# Designing a nanobody against a Rhodococcus anti-sigma factor antagonist

The surface this nanobody covers is a patch of helices and neighbouring loops, mixing hydrophobic, polar and charged side chains. It belongs to an anti-sigma factor antagonist from an unclassified Rhodococcus.

Target sequence: MNRNHDTRSVEVTTARDGSVLIVSVRGDLDLDSTPMLTAALDRALSQTMPSAVIVDLTEVAFLSSTGMTALIDTHRRIGALAVVSNGPATTRPLMLVGLDEMLSLHADLDTALAAVSS

Starting nanobody: EVQLVESGGGLVQPGGSLRLSCAASGFTVDDYLMSWVRQAPGKGLEWVSYILPGTDWTNYADSVKGRFTISRDNSKNTLYLQMNSLRAEDTASYYCARHYDSVDDIDVWGQGTLVTVSS

Predicted starting complex, target first:
């Protein structure tokens, strides 16, 4: 099963809405797949520094401790980070480790965009 | 050959302090979500604290916030729980735990160390 769990367990896409970088994640953010997220962020941030980053987790089925560390690291790199989380697979672990107080959590992308755009 | 070995438990009076240690071998503690979990006599498991891999980010159960501090010394590959202002309800066996990948996925347990808070 190891080869069936390569990069196909997660899909990371990026898009820009003005100066805001939107990073959409689908699948499992686990120990093996989280590097796909961090690599996508590193690439996008090296090209043009956005005014804010939104990480959209609405299609994430599993959020690991390593995935949560990646969100913390992104927050430290970017002063304006919002996270879209609206299901038990992502909201519950974020609340249990207390990241719901540090991260700007939103139930949908439109609300997150409004928050980072002022 | 992954192991967690707790130490530092004992008998302490209410209001006292103890520091529990959890020495890890066979893996690097900073690479994993680590936690403390306790079990009071006749009760179920109660999560006490988490520390996330690769960061100093921590969280605590409401029952221990402000009194307990989880920490990690990467040079000694050791997890700690500093317990201050101890109360009778803190009496329990305390376990350190390694999570494989999620808050729910504990794959390594220590043997536990007993803390008794009694006057």

Numbering runs sequentially along each chain, without an antibody scheme. Nothing here is measured: the structures are predicted, and each outcome compares computed assessments of the interface. Every step alters the nanobody and is judged against the reference, the best design so far. Substitutions are carried forward only when they improve on it.

## Step 1: L33F

In CDR1, L33 rests against target S65. How does an aromatic ring fare here?

Prediction: The variant scores below the reference. F33 keeps S65 and reaches target V97, but the binder's L52 loses V97. The ring may simply displace its neighbour.

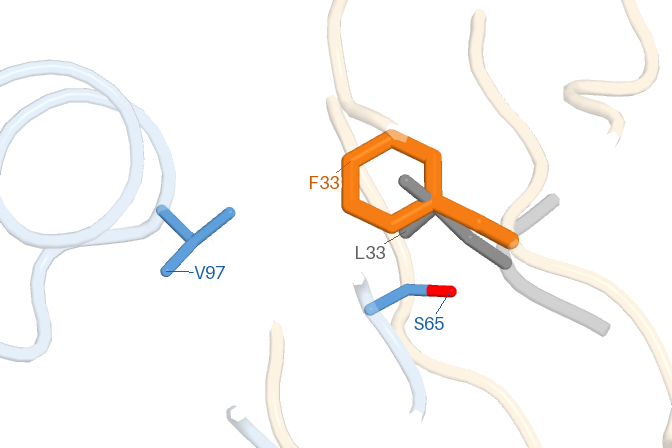
L33F beside target S65 and V97, with the old side chain gray, the new one orange and target residues blue. In every panel, a dashed line is a polar contact in that particular model; only those that persist from model to model count as bonds in the text.

## Step 2: P53L

P53, in CDR2, touches target S65 and hydrogen-bonds through its backbone to target T69. What happens with leucine?

Prediction: The modelled interaction gets stronger, and P53L enters the reference. L53 keeps both contacts, while the binder's L52 shifts from target V97 to S65. Removing proline's constraint may let the loop settle better.

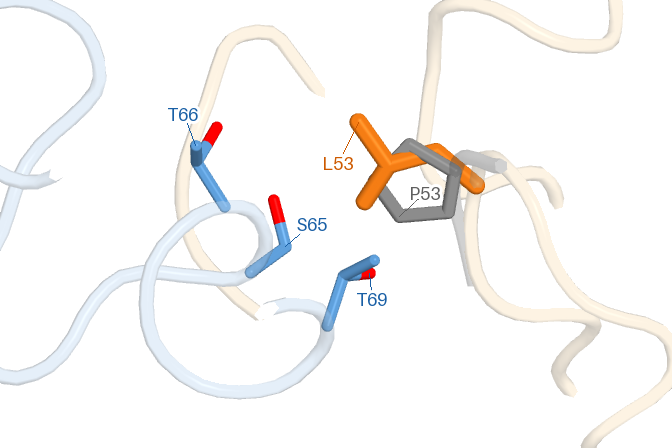
P53L with target S65, T66 and T69.

## Step 3: V103R

V103, in CDR3, lies against target L96. What does a long, charged side chain do here?

Prediction: Predicted affinity falls sharply. The complex cannot be modelled with confidence, so new contacts are unknown. Arginine plausibly suits neither hydrophobic L96 nor the positive charge of nearby target R92.

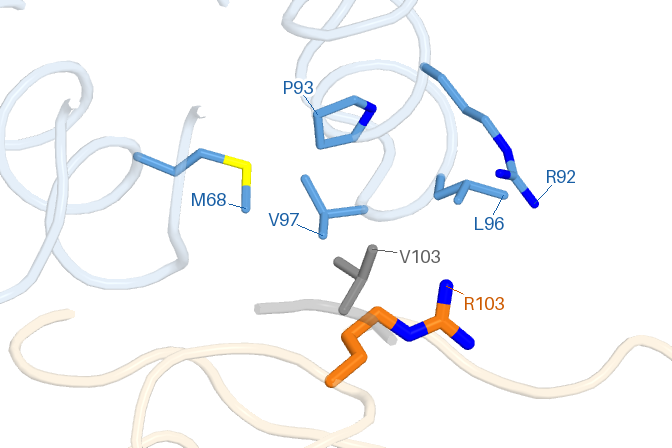
V103R with target M68, R92, P93, L96 and V97.

## Step 4: S102T

S102, in CDR3, touches target F62. Does an added methyl group matter?

Prediction: The modelled interaction weakens. T102 retains F62, but the binder's D101 loses contact with target L31 and S64 and its hydrogen bond to T66. The extra bulk probably nudges D101 out of place.

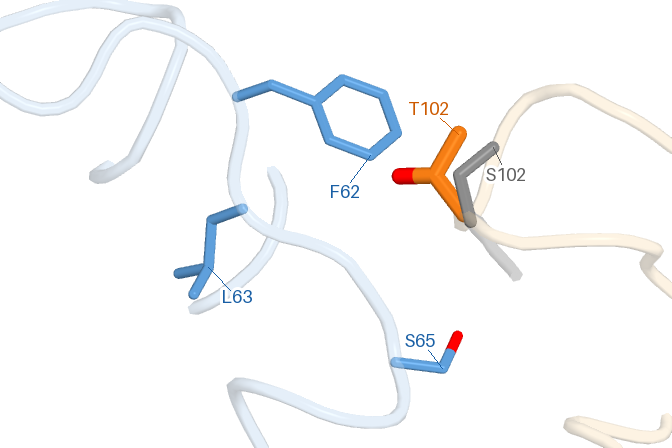
S102T with target F62, L63 and S65.

## Step 5: N59S

N59, in CDR2, hydrogen-bonds to the backbone of target L96 and touches V97 and G98. How does a shorter polar residue compare?

Prediction: The two score about level, so N59 stays. Serine gives up G98 but bonds to the backbones of L96 and V97, apparently an even trade.

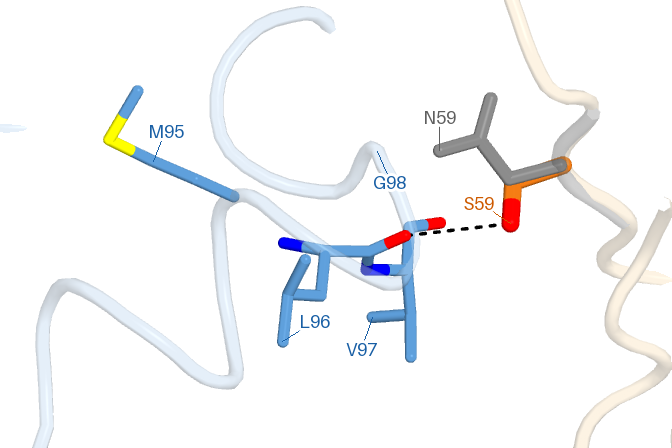
N59S with target M95, L96, V97 and G98.

## Step 6: V29I

V29, in CDR1, makes no lasting contact with the target. What follows from lengthening it?

Prediction: Predicted affinity is essentially unchanged, and V29 remains. Isoleucine also stays clear of the interface, which likely explains the indifference.

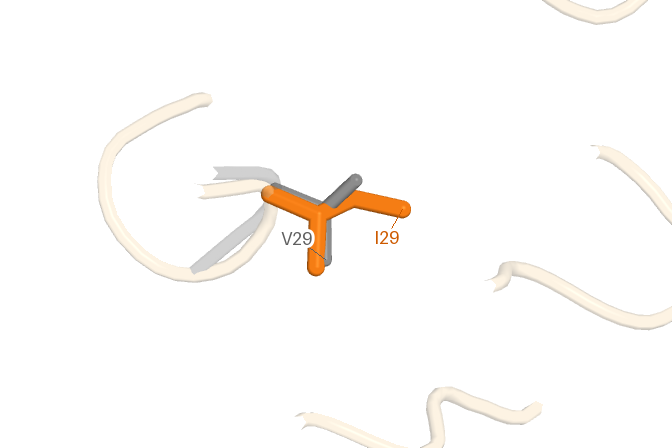
V29I, with no target residue close enough to be drawn.

## Step 7: S102L

The binder's S102 sits against target F62. How does leucine fare beside that ring?

Prediction: It scores below the reference. L102 contacts target S64 instead of F62, and a new salt bridge from the binder's D101 to target R3 does not compensate. Together with threonine, this suggests the position favors a small residue.

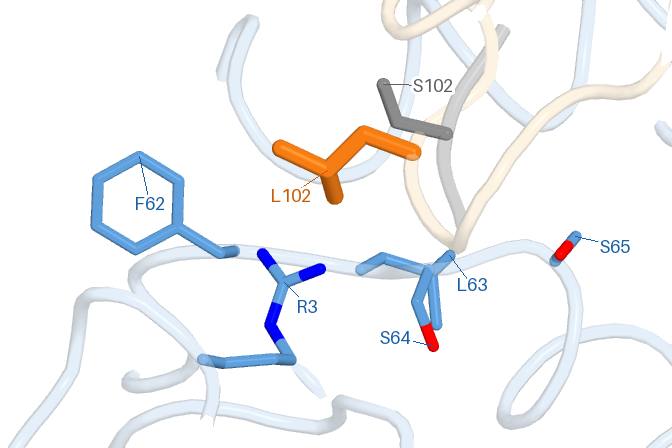
S102L with target R3, F62, L63, S64 and S65.

## Step 8: Y50L

In the current reference, Y50 of CDR2 only grazes target L96. What happens when leucine replaces the ring?

Prediction: Predicted affinity rises, and Y50L is carried forward. L50 nestles against target V97, and the binder's T55 gains contact with target T69. Leucine's shape seems to match this hydrophobic spot better.

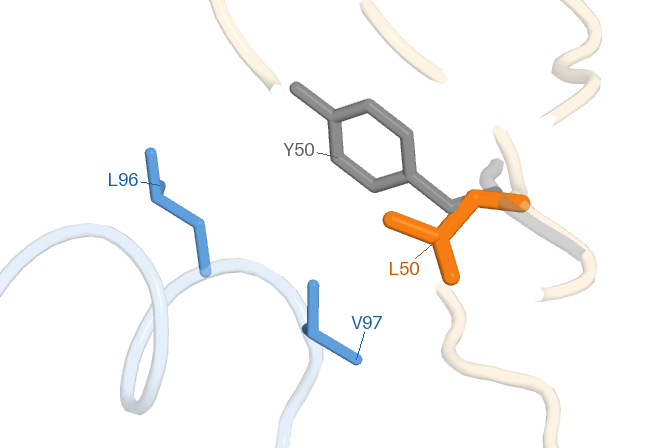
Y50L with target L96 and V97.

## Step 9: L50I

The binder's L50 leans on target V97. Does its isomer behave differently?

Prediction: The modelled interaction gets weaker. I50 hardly reaches V97, perhaps because branching next to the backbone puts its bulk in a less useful place.

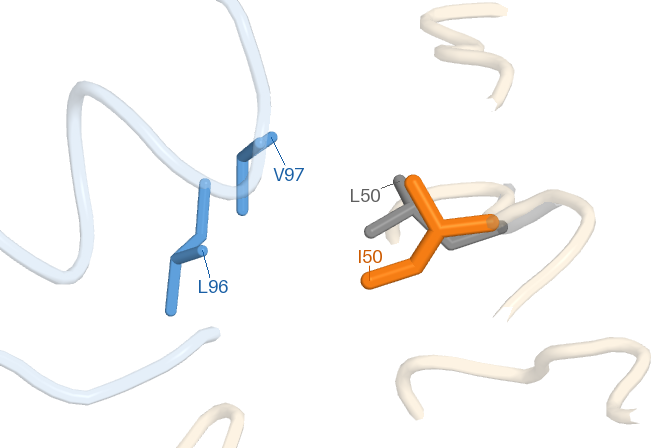
L50I with target L96 and V97.

## Step 10: L50Y, L53P and V103I

The binder's L50 touches target V97, L53 meets S65, T66 and T69, and V103 contacts P93 and L96. What results from restoring two starting residues while enlarging the valine?

Prediction: The combination scores far below the reference. Y50 merely brushes target L96, P53 loses T66, and I103 loses P93. Undoing two earlier gains probably contributes, but the effect of V103I cannot be separated.

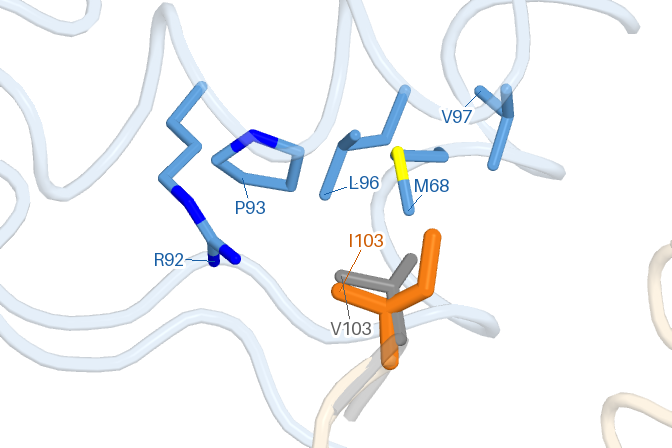
V103I with target M68, R92, P93, L96 and V97.

## Step 11: L52I

L52, in CDR2, contacts target S65 and M68. What does moving its branch point do?

Prediction: The modelled interaction holds about steady, and the reference keeps L52. Isoleucine touches target I72 and V97 instead, seemingly exchanging one set of contacts for a comparable one.

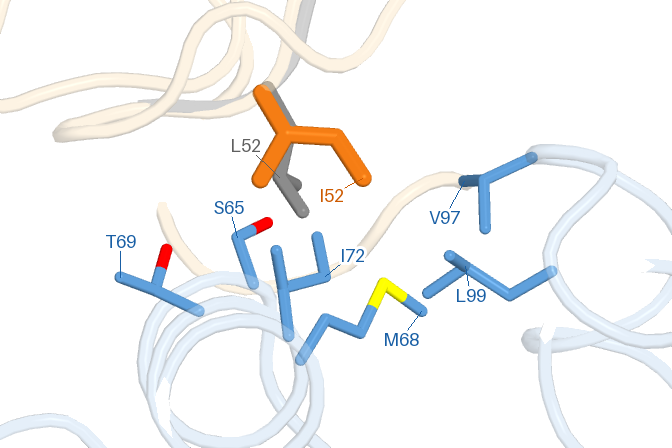
L52I with target S65, M68, T69, I72, V97 and L99.

## Step 12: L52I, T55N and Y100T

In CDR2, L52 touches target S65 and M68, and T55 touches T69 and I72. In CDR3, Y100 has no consistent target partner. How do three substitutions act together?

Prediction: This variant scores above the reference and replaces it, carrying all three forward. I52 lies against target M68 and I72, N55 hydrogen-bonds to D73, and T100 skims S65. The new hydrogen bond may help, and L52I alone made little difference, but no single substitution can be credited.

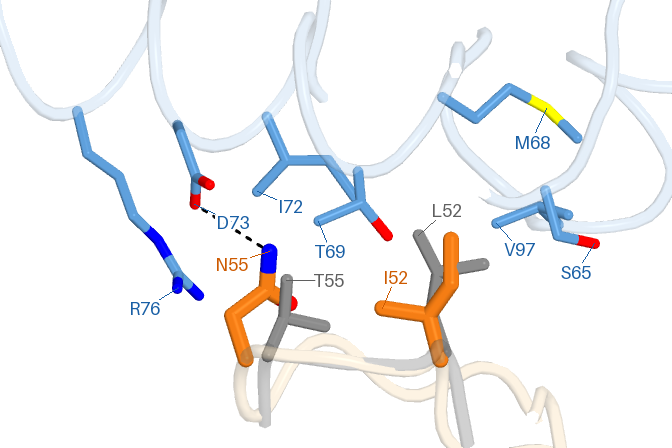
L52I and T55N with target S65, M68, T69, I72, D73, R76 and V97.

## Step 13: L50P, L53N and D101L

The binder's L50 touches target V97, and L53 meets S65, T66 and T69. D101, in CDR3, hydrogen-bonds to target L31, S64, S65 and T66. What happens when all three change?

Prediction: Predicted affinity drops steeply. P50 scarcely meets target V97, N53 bonds to S65 but loses T66, and L101 makes only glancing contacts. Losing the aspartate's hydrogen bonds is a plausible cause, though the substitutions are not tested separately.

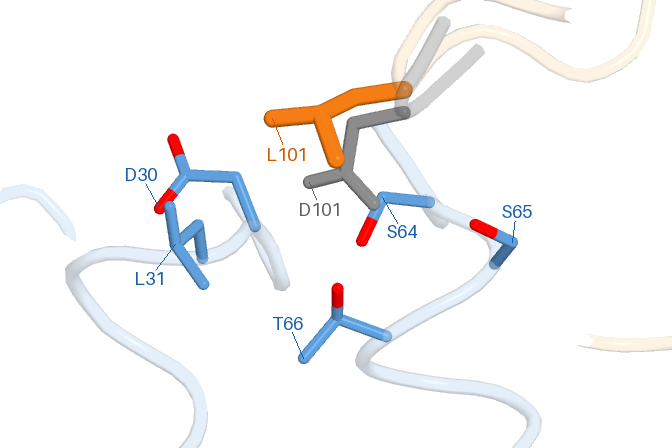
D101L with target D30, L31, S64, S65 and T66.

## Step 14: L50I

The binder's L50 still rests on target V97. How does isoleucine fare now that CDR2 has changed around it?

Prediction: Once again it scores below the reference. I50 does contact V97 this time, but the binder's L53 leaves target S65, T66 and T69 for I72. The earlier branch may shift how the loop sits.

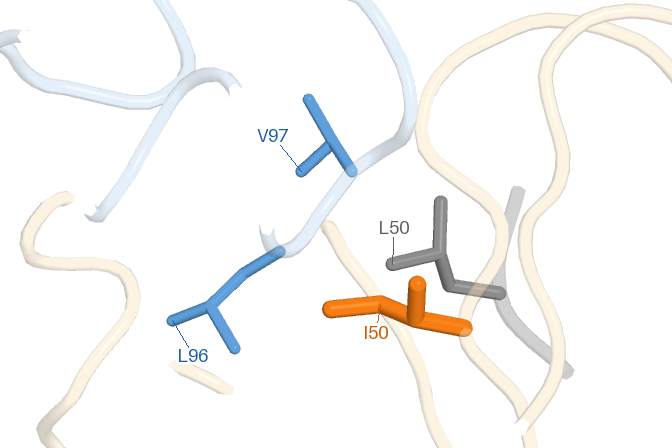
L50I with target L96 and V97.

## Step 15: W57F

W57, in CDR2, lies among target I72, G98, L99 and M102 and hydrogen-bonds to the backbone of V97. How does a smaller aromatic compare?

Prediction: The modelled interaction becomes much weaker. F57 keeps I72, L99 and M102 and reaches target R76, but loses G98 and the hydrogen bond. The binder's L53 also slips from its usual contacts. Tryptophan's breadth and ring NH probably both matter.

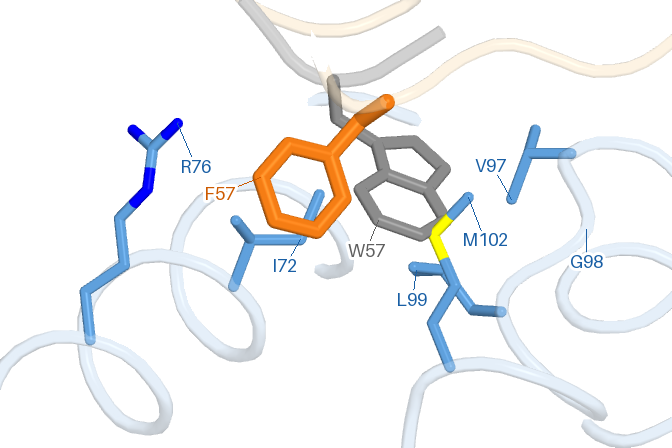
W57F with target I72, R76, V97, G98, L99 and M102.

## Step 16: L53Y

The binder's L53 touches target S65 and T66, with a backbone hydrogen bond to T69. What does tyrosine do in its place?

Prediction: Predicted affinity falls a long way. Y53 retains only a faint contact with T69, and the binder's I52 loses target M68. The ring is likely too bulky to sit against this helix.

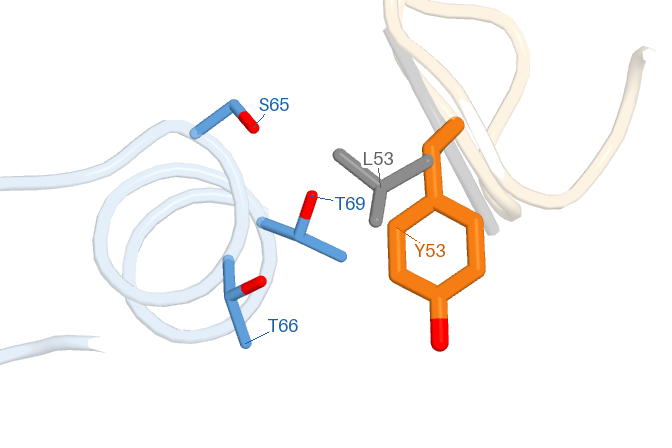
L53Y with target S65, T66 and T69.

## The resulting design

The best design comes from step 12 and carries Y50L, L52I, P53L, T55N and Y100T. It scores far above the starting nanobody, and its interface is predicted with confidence.

Final nanobody: EVQLVESGGGLVQPGGSLRLSCAASGFTVDDYLMSWVRQAPGKGLEWVSLIILGNDWTNYADSVKGRFTISRDNSKNTLYLQMNSLRAEDTASYYCARHTDSVDDIDVWGQGTLVTVSS

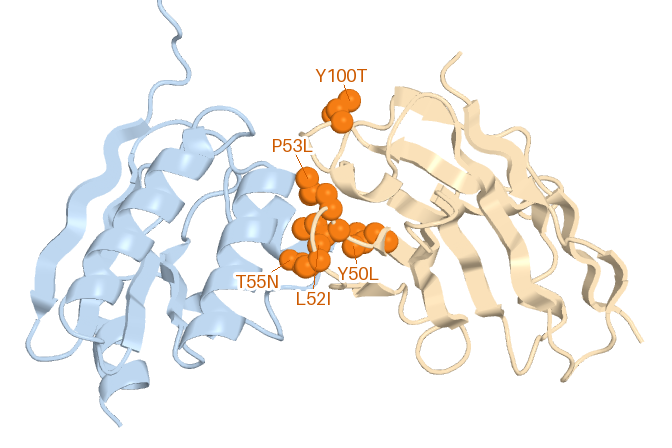
The whole final complex, with the target pale blue, the binder pale orange and side chains that differ from the start as orange spheres.

## What this target wants

In CDR2, the predictions favor leucine at 50 against target V97, leucine at 53 against target S65 and T66, and tryptophan at 57, which spans hydrophobic residues while bonding to the target backbone. Position 52 accepts leucine or isoleucine, and 59 accepts asparagine or serine. N55 adds a hydrogen bond to target D73, although it is favored only as part of a combination.

In CDR3, they favor a small serine at 102 and a compact hydrophobic valine at 103, beside target P93 and L96. D101 hydrogen-bonds around target S64 to T66, and D104 forms a salt bridge with target R92. Both look worth keeping, though neither is tested alone.

The predictions disfavor phenylalanine at 33 or 57, isoleucine or tyrosine at 50, tyrosine or proline at 53, extra bulk at 102 and arginine at 103. On this surface, a side chain appears to need the right shape as well as the right chemistry, so that its neighbours stay seated.